# Nanobody mutations at a helical site on bacterial S23 ribosomal protein

This site on the bacterial S23 ribosomal protein posed a problem of mixed chemistry. Its helices presented valine, leucine and tyrosine side chains close to charged and amide groups, so a binder had to cover nonpolar surface while leaving the polar neighbours either a partner or access to water.

Target sequence: MRASAKGFEDLVVWQKAHQFVLAVYRLSRTFPRSEIYGLSSQFRRAAVSIAANIAEGFKKRSKADKLRFYNIAQGSIEESRYYLILVRDLEYGDVSELNRLIEEVSKLLESYSQVVRNSENKEVRI

Starting nanobody (VHH) sequence: DVQLVESGGGLVQPGGSLRLSCAASGFTSSIFAMGWFRQAPGKEREFIGAIFWSDGFTSYAVSEKGRFTISRDNSKNTLYLQMNSLRPEDTAVYYCAAAKEPLFRFSVDEFDYWGQGTLVTVSS

Folding the sequences together gives this model.
């Protein structure tokens, strides 16, 4: 087992998820004020859940527990994709950057999950 | 064939500034990330920060205190490190590194390509 990762902040997938969270907060600030406790709140919660579940899974000891939290994060990615569709169709803002970011996060998380799933010895690989 | 060439190192007084450059050439496909590392005498190579090439988002080592800024010129495939308020502890060989494929963390063993390094000496 490699000991080079010191915390979840070292994970590239977490860093990209965090980037997505920050972008969601920036975009949702421009939503109508009527959405403060509606779409703004719901979208921010889903976005934060992605990064939070990646961080939690990092600390789990077993493969099964790690993958369970990464799967929860993937579910929050799907929920966020729906909110991006709403933002576009309600004409609340430009979603092109967020769509690219969330696809990158999803791919990175799946790649990392597969390495964890396939790990039999002591090393994490892509 | 990918090549990375650092420049801009040298001798500087404490409190001074330097800007390092890393010219990247030979890319036939997109770069995932480029970053800066440094290695002080007798120490392991240490991550400073990196930039995701597609969108320019920067990520810095947790220990970084905001004196260094990473930027890029995408049209020239050039990475920069602006170093301000330099201290003697910043004396090291500074390395540019690049990855073509997604990586899991910014560690020495995950970067595919390395420059030769440029020496920065901070002394009065």
């Amino acid at each position: 087992m490699r000991a080079s990762a010191k915390g979840f902040e070292d994970l590239v997938v977490w860093q990209k998820a965090h980037q997505f969270v920050l972008a969601v907060y920036r975009l949702s600030r421009t939503f109508p004020r009527s959405e403060i406790y509606g779409l703004s709140s719901q979208f921010r919660r889903a976005a934060v859940s992605i990064a939070a579940n990646i961080a939690e899974g990092f600390k789990k000891r077993s493969k099964a527990d790690k993958l369970r939290f990464y799967n929860i994060a993937q579910g929050s990615i799907e929920e966020s994709r729906y909110y991006l569709i709403l933002v576009r169709d309600l004409e609340y803002g430009d979603v092109s950057e967020l769509n690219r970011l969330i696809e990158e996060v999803s791919k990175l998380l799946e790649s990392y999950s597969q390495v964890v799933r396939n790990s039999e010895n002591k090393e994490v690989r892509i | 064939d990918v090549q990375l060439v650092e420049s801009g190192g040298g001798l500087v007084q404490p409190g001074g500034s330097l800007r390092l450059s890393c010219a990247a050439s030979g890319f036939t496909s997109s770069i995932f990330a480029m970053g800066w590392f440094r290695q002080a005498p007798g120490k392991e190579r240490e991550f400073i920060g990196a930039i995701f090439w597609s969108d320019g988002f920067t990520s810095y080592a947790v220990s970084e205190k905001g004196r260094f800024t990473i930027s890029r010129d995408n049209s020239k495939n050039t990475l920069y490190l602006q170093m301000n308020s330099l201290r003697p502890e910043d004396t090291a060989v500074y390395y540019c590194a690049a990855a073509k494929e997604p990586l899991f963390r910014f560690s020495v063993d995950e970067f595919d390509y390395w420059g030769q390094g440029t020496l920065v000496t901070v002394s009065s």

All structures and binding changes described here were computed, and none was measured at the bench. Residues are numbered sequentially along each chain, not by an antibody scheme.

In the starting model, the binder's CDR2 met the polar residues. Its Asp55 formed a salt bridge with target Lys16 and a hydrogen bond to target Gln19, while its Ser59 hydrogen-bonded to target Gln15. Binder Phe32, Phe52 and Phe106 gathered around target Val12, and CDR3 extended to target Tyr112 and Val115. Each mutant was made from and compared with the working design, meaning the best sequence up to that point.

## Phe57Val

With Phe57Val in CDR2, predicted affinity fell sharply. The phenylalanine ring had rested against target Gln19, whereas the valine mutant could not be placed on the target with confidence. Valine is short and branches close to the backbone, so it probably could not reach the surface that the ring had covered.

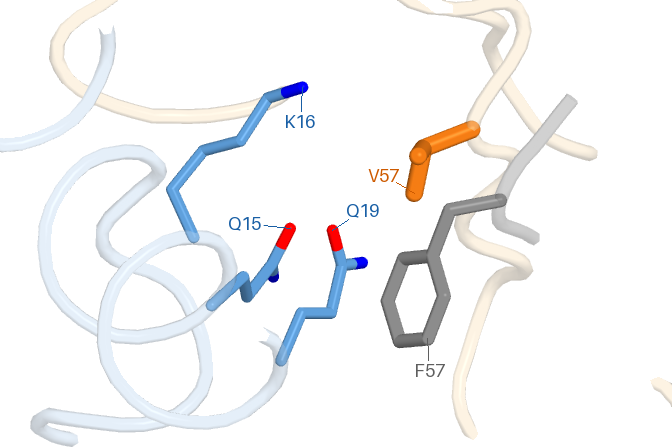
Phe57Val is shown with the old side chain in gray, the new one in orange, and target Gln15, Lys16 and Gln19 in blue. The close-ups each come from a single predicted structure, whose polar contacts are dashed; the discussion ignores those that don't recur across predictions.

## Phe104Thr + Arg105Gly

The CDR3 pair Phe104Thr + Arg105Gly brought a large fall in predicted affinity. Binder Phe104 had made a backbone-to-backbone hydrogen bond with target Val12 and packed against target Ser111, Tyr112, Val115 and Ile126, while binder Arg105 lay against target Ala5. No reliable complex emerged for the mutant. Shrinking two adjacent side chains presumably removed much of the loop's packing, though the cost could not be divided between them.

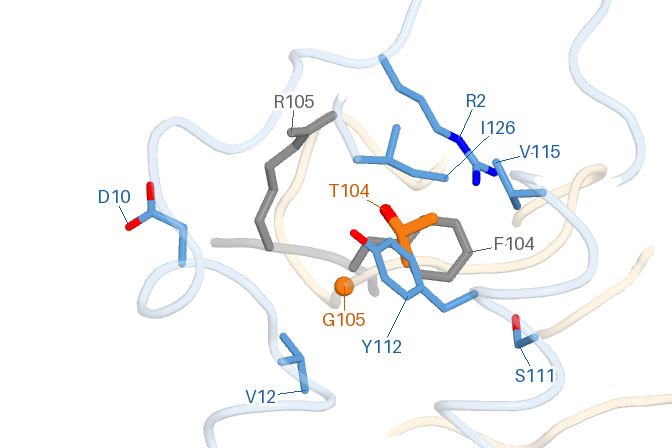
Phe104Thr + Arg105Gly appears with target residues including Val12, Ser111, Tyr112, Val115 and Ile126.

## Ser54Gly + Arg105Pro

When Ser54Gly + Arg105Pro was introduced, predicted affinity fell steeply. Ser54 in CDR2 had only grazed target Glu104, and Arg105 in CDR3 had contacted target Ala5. The mutant's position on the target was uncertain. Glycine loosens a backbone and proline constrains it, so altered loop shapes may have mattered more than these modest contacts.

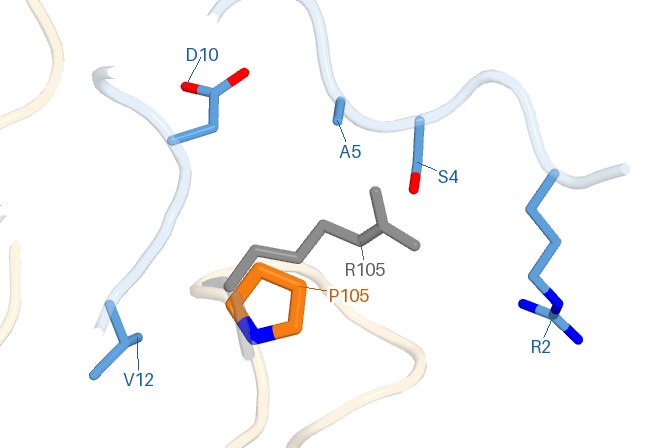
Arg105Pro is laid onto the earlier design's pose beside target Arg2, Ser4, Ala5, Asp10 and Val12.

## Pro102Asp

Pro102Asp, in CDR3, sent predicted affinity far below that of the working design. The proline had sat against target Leu108, and the mutant had no dependable binding geometry. A carboxylate is costly to strip of water and gains little from a leucine neighbour, which could explain the loss.

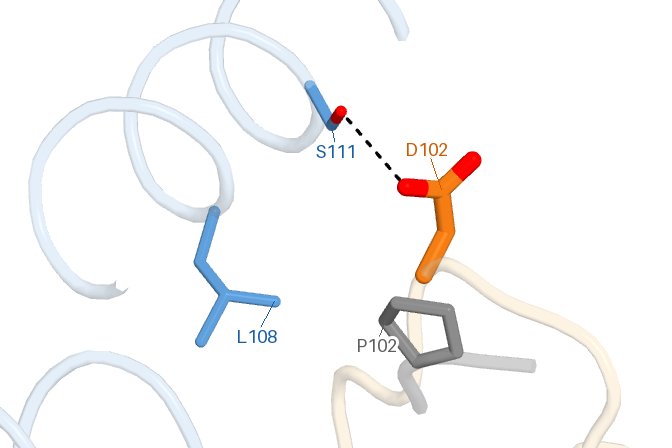
Pro102Asp is shown next to target Leu108 and Ser111.

## Ser59Tyr

After the CDR2 mutation Ser59Tyr, predicted affinity fell by a wide margin. The small serine hydroxyl had hydrogen-bonded to target Gln15, and no trustworthy arrangement was found with tyrosine. Although tyrosine also carries a hydroxyl, it holds it beyond a bulky ring, probably too far out to serve the same purpose.

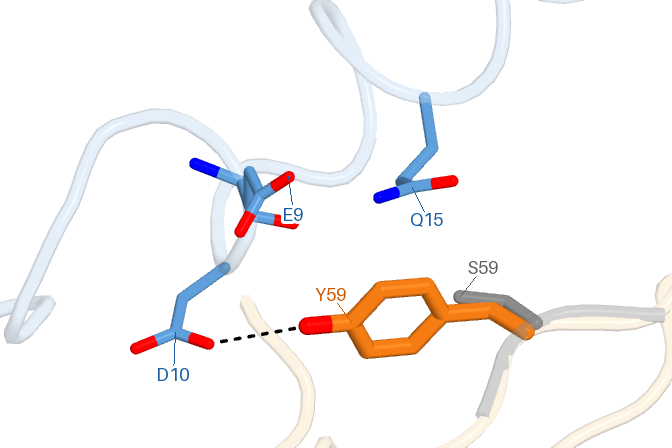
Ser59Tyr is drawn with target Glu9, Asp10 and Gln15.

## Ser59Asn + Phe104Trp

Combining Ser59Asn + Phe104Trp made predicted affinity fall heavily. Both mutations enlarged a contact residue, one facing target Gln15 and the other the patch around target Tyr112 and Val115. Crowding at either place was plausible, but the modelled complex was too uncertain to show new contacts.

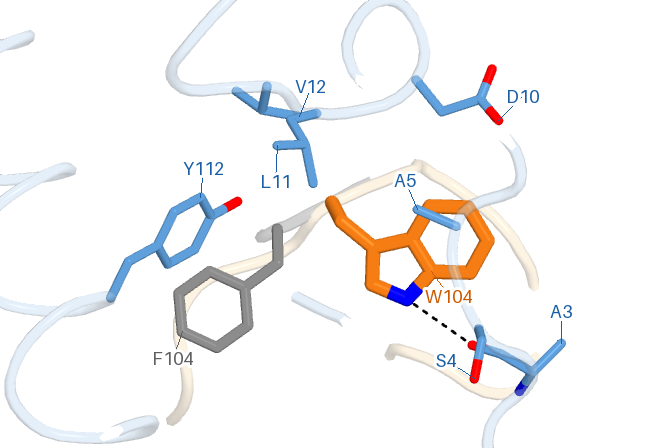
Phe104Trp appears among target residues including Ala5, Asp10, Leu11, Val12 and Tyr112.

## Phe104Glu

For the single CDR3 mutation Phe104Glu, predicted affinity fell. The binder's new glutamate kept the backbone hydrogen bond to target Val12 and still leaned on target Tyr112, but the packing against target Ser111, Val115 and Ile126 was gone. The backbone bond thus survived a change of side chain, while the largely nonpolar patch appeared poorly suited to a charge.

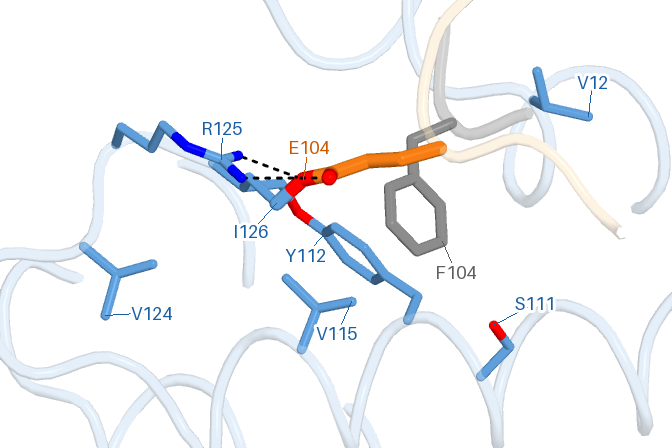
Phe104Glu is shown with target residues including Val12, Ser111, Tyr112, Val115 and Ile126.

## Phe52Leu + Phe104Thr

Phe52Leu + Phe104Thr led to a steep fall in predicted affinity. Phe52 in CDR2 had spanned target Val12 and Lys16, and Phe104 in CDR3 had covered the patch around target Tyr112. Without these two rings, the nanobody found no convincing placement. Reduced packing was a likely cause, although neither mutation was tested alone.

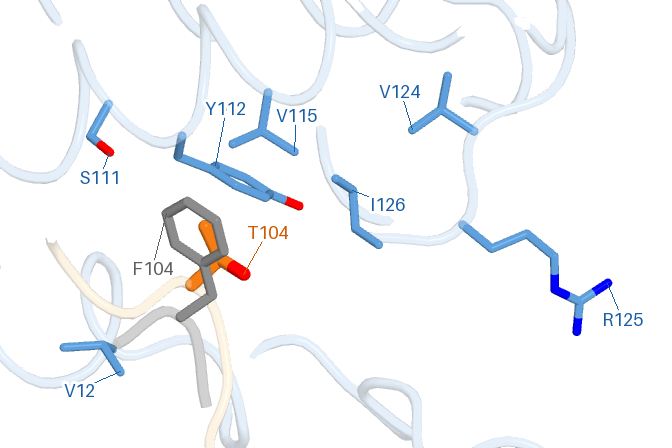
Phe104Thr is drawn near target Val12, Ser111, Tyr112, Val115 and Ile126.

## Phe32Leu

With Phe32Leu in CDR1, predicted affinity rose, and this mutant replaced the starting sequence as the working design. The phenylalanine had packed against target Val12 and Leu108, whereas the leucine made no consistent target contact. Binder Phe104 also lost its contact with target Ile126. These changes did not explain the gain.

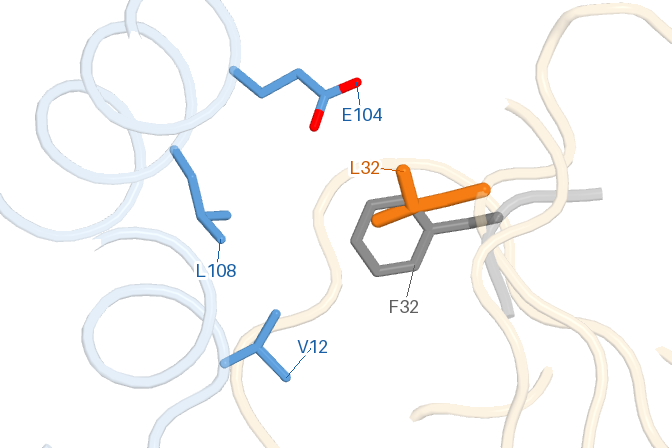
Phe32Leu is shown beside target Val12, Glu104 and Leu108.

## Pro102Gly + Phe104Ile

Adding Pro102Gly + Phe104Ile in CDR3 raised predicted affinity, and both mutations joined Phe32Leu in the working design. Before this change, binder Pro102 had only brushed target Leu108 and Ser111, and glycine kept just the light touch on Ser111. Binder Phe104 had by then been packing against target Leu108, Ser111, Tyr112 and Val115. Isoleucine retained the last two, along with the backbone bond to target Val12. In CDR2, Asp55 regained the hydrogen bond to target Gln19 seen in the starting model.

Isoleucine may have supplied enough nonpolar surface in a more compact shape, with glycine letting the loop adjust around it. Because the mutations came together, the gain belonged to the pair.

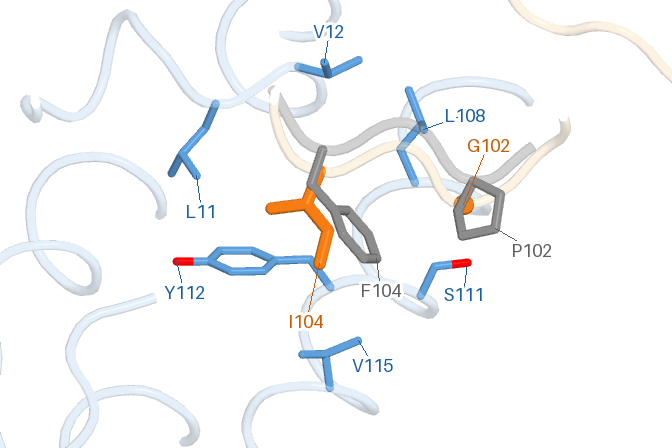
Pro102Gly + Phe104Ile appears with target Leu11, Val12, Leu108, Ser111, Tyr112 and Val115.

## Leu103Tyr + Phe106Pro

In the Leu103Tyr + Phe106Pro mutant, predicted affinity fell greatly. Both original CDR3 side chains had pressed against target Val12, and their replacements gave no well-defined complex. Enlarging one while exchanging the other for a backbone-constraining proline probably spoiled the fit around that valine.

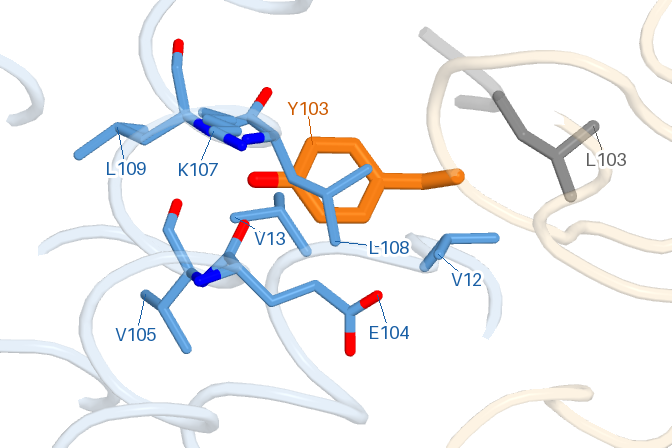
Leu103Tyr is laid onto the earlier design's pose among target residues including Val12, Val13, Glu104 and Leu108.

## Leu103Tyr

On its own, Leu103Tyr also produced a large fall in predicted affinity. The leucine had packed against target Val12, and the tyrosine mutant could not be positioned reliably even with binder Phe106 intact. The longer, rigid, hydroxyl-tipped side chain may not have fitted there. Since this mutation was enough to cause a large loss, the effect of Phe106Pro remained unknown.

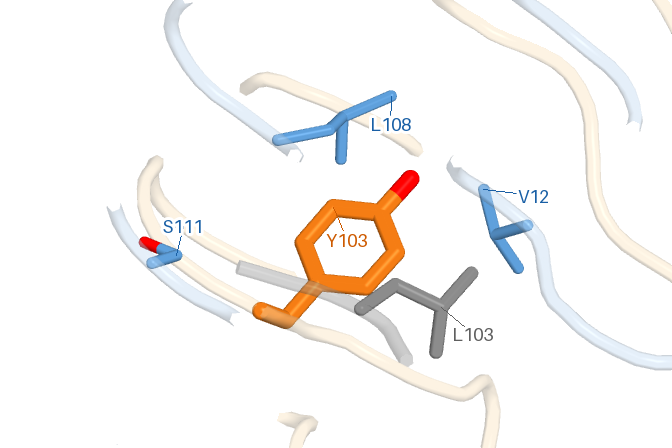
Leu103Tyr is shown with target Val12, Leu108 and Ser111.

## Leu32Ile + Arg105Pro

Leu32Ile + Arg105Pro lowered predicted affinity severely. In the working design, Leu32 of CDR1 had come to rest against target Glu104, while Arg105 of CDR3 skimmed target Asp10, Leu11, Val12, Phe58, Arg125 and Ile126. The mutant's contacts could not be established. Proline at binder position 105 had again accompanied a large loss, which suggested backbone strain, but a second mutation was present each time.

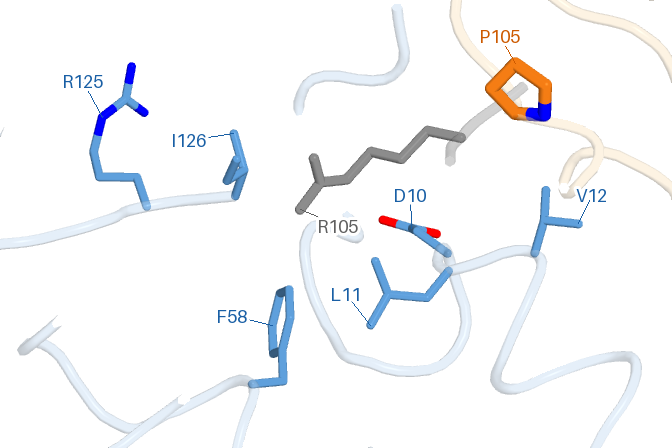
Arg105Pro is overlaid on the earlier design's pose with target Asp10, Leu11, Val12, Phe58, Arg125 and Ile126.

## Ser59His

When Ser59His was made in CDR2, predicted affinity fell sharply. Like serine, the histidine hydrogen-bonded to target Gln15, and it also packed against that residue, so the contacts did not account for the loss. Together with the tyrosine and asparagine mutants, the result suggested that small size mattered here as well as the ability to form a hydrogen bond.

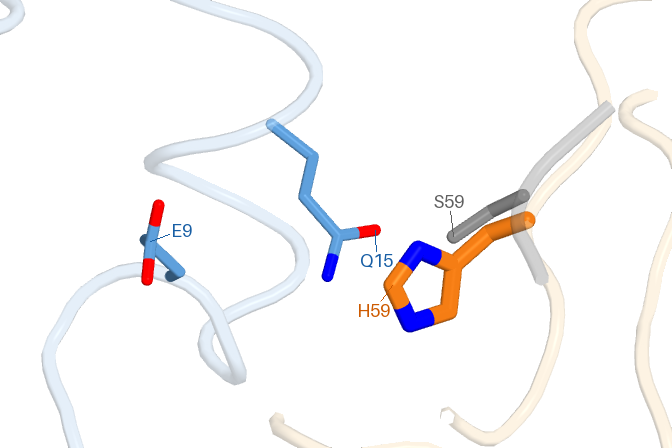
Ser59His is drawn beside target Glu9 and Gln15.

## Phe52Asp + Arg105His

The pair Phe52Asp + Arg105His left predicted affinity far lower. Binder Phe52 had lain across target Val12 and Lys16, while binder Arg105 had made only glancing contacts, and the mutant yielded no credible pose. Aspartate could in principle pair with the lysine, but it could not replace the ring's nonpolar cover of the valine. That was a plausible cause, though histidine may have contributed.

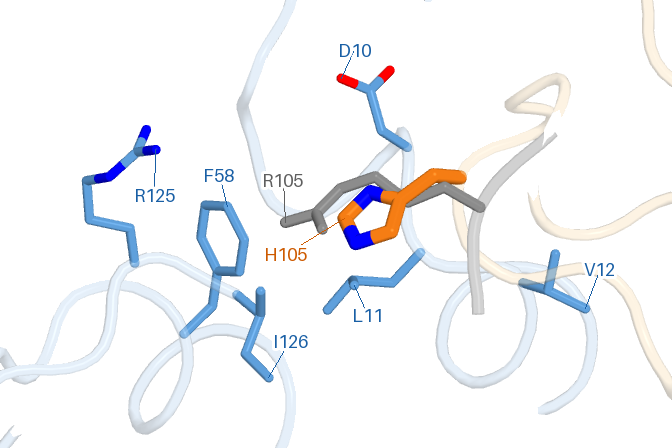
Arg105His is placed on the earlier design's pose near target Asp10, Leu11, Val12, Phe58, Arg125 and Ile126.

## Arg105Tyr

Following Arg105Tyr in CDR3, predicted affinity rose, and the mutation was kept. Arginine had lightly touched target Asp10, Leu11, Val12, Phe58, Arg125 and Ile126, whereas tyrosine settled against target Lys6, Asp10 and Leu11. Its ring probably offered a firmer packing surface than the flexible arginine, without placing a positive charge near target Lys6 and Arg125. Glycine, proline and histidine, each tried only alongside another mutation, would have offered less surface.

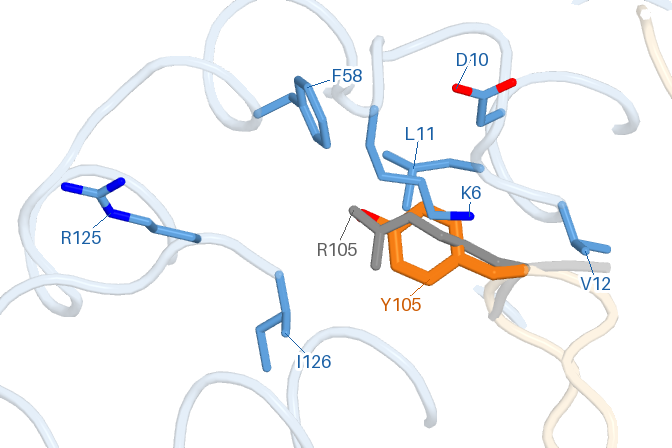
Arg105Tyr is shown with target residues including Lys6, Asp10, Leu11 and Arg125.

## Phe32Leu + Pro102Gly + Phe104Ile + Arg105Tyr

The best design of the series carried Phe32Leu + Pro102Gly + Phe104Ile + Arg105Tyr. Its predicted affinity stood far above that of the starting nanobody, and its interface was modelled with confidence.

Final sequence: DVQLVESGGGLVQPGGSLRLSCAASGFTSSILAMGWFRQAPGKEREFIGAIFWSDGFTSYAVSEKGRFTISRDNSKNTLYLQMNSLRPEDTAVYYCAAAKEGLIYFSVDEFDYWGQGTLVTVSS

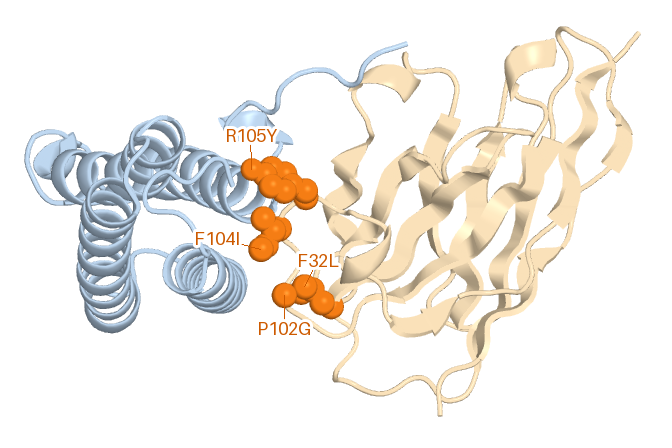
The whole final complex is shown with the target in pale blue, the binder in pale orange and the side chains that differ from the start as orange spheres.

The predictions favored a binder that surrounded target Val12 with nonpolar side chains, here Phe52, Leu103 and Phe106, and bonded to its backbone through binder position 104. At that position they favored a hydrophobic residue facing target Tyr112 and Val115, with isoleucine doing best when paired with binder Gly102. Tyrosine was preferred at binder position 105, against target Lys6, Asp10 and Leu11. Leucine ranked above phenylalanine at binder position 32, for no evident structural reason.

On the polar side, the favored CDR2 kept an aromatic Phe57 over target Gln15, Lys16 and Gln19, and a small Ser59 bonded to target Gln15. Its Ser54 hydrogen-bonded to target Glu104. Its Asp55 paired with target Lys16 and Gln19 despite lying near the like charge of target Glu104, but was never varied.

Single mutations argued against a short side chain at binder position 57, bulky ones at 59, tyrosine at 103 and acidic residues at 102 or 104. With less certainty, because the evidence came from pairs, the predictions also favored keeping the ring at 52 and avoiding threonine or tryptophan at 104 and glycine, proline or histidine at 105.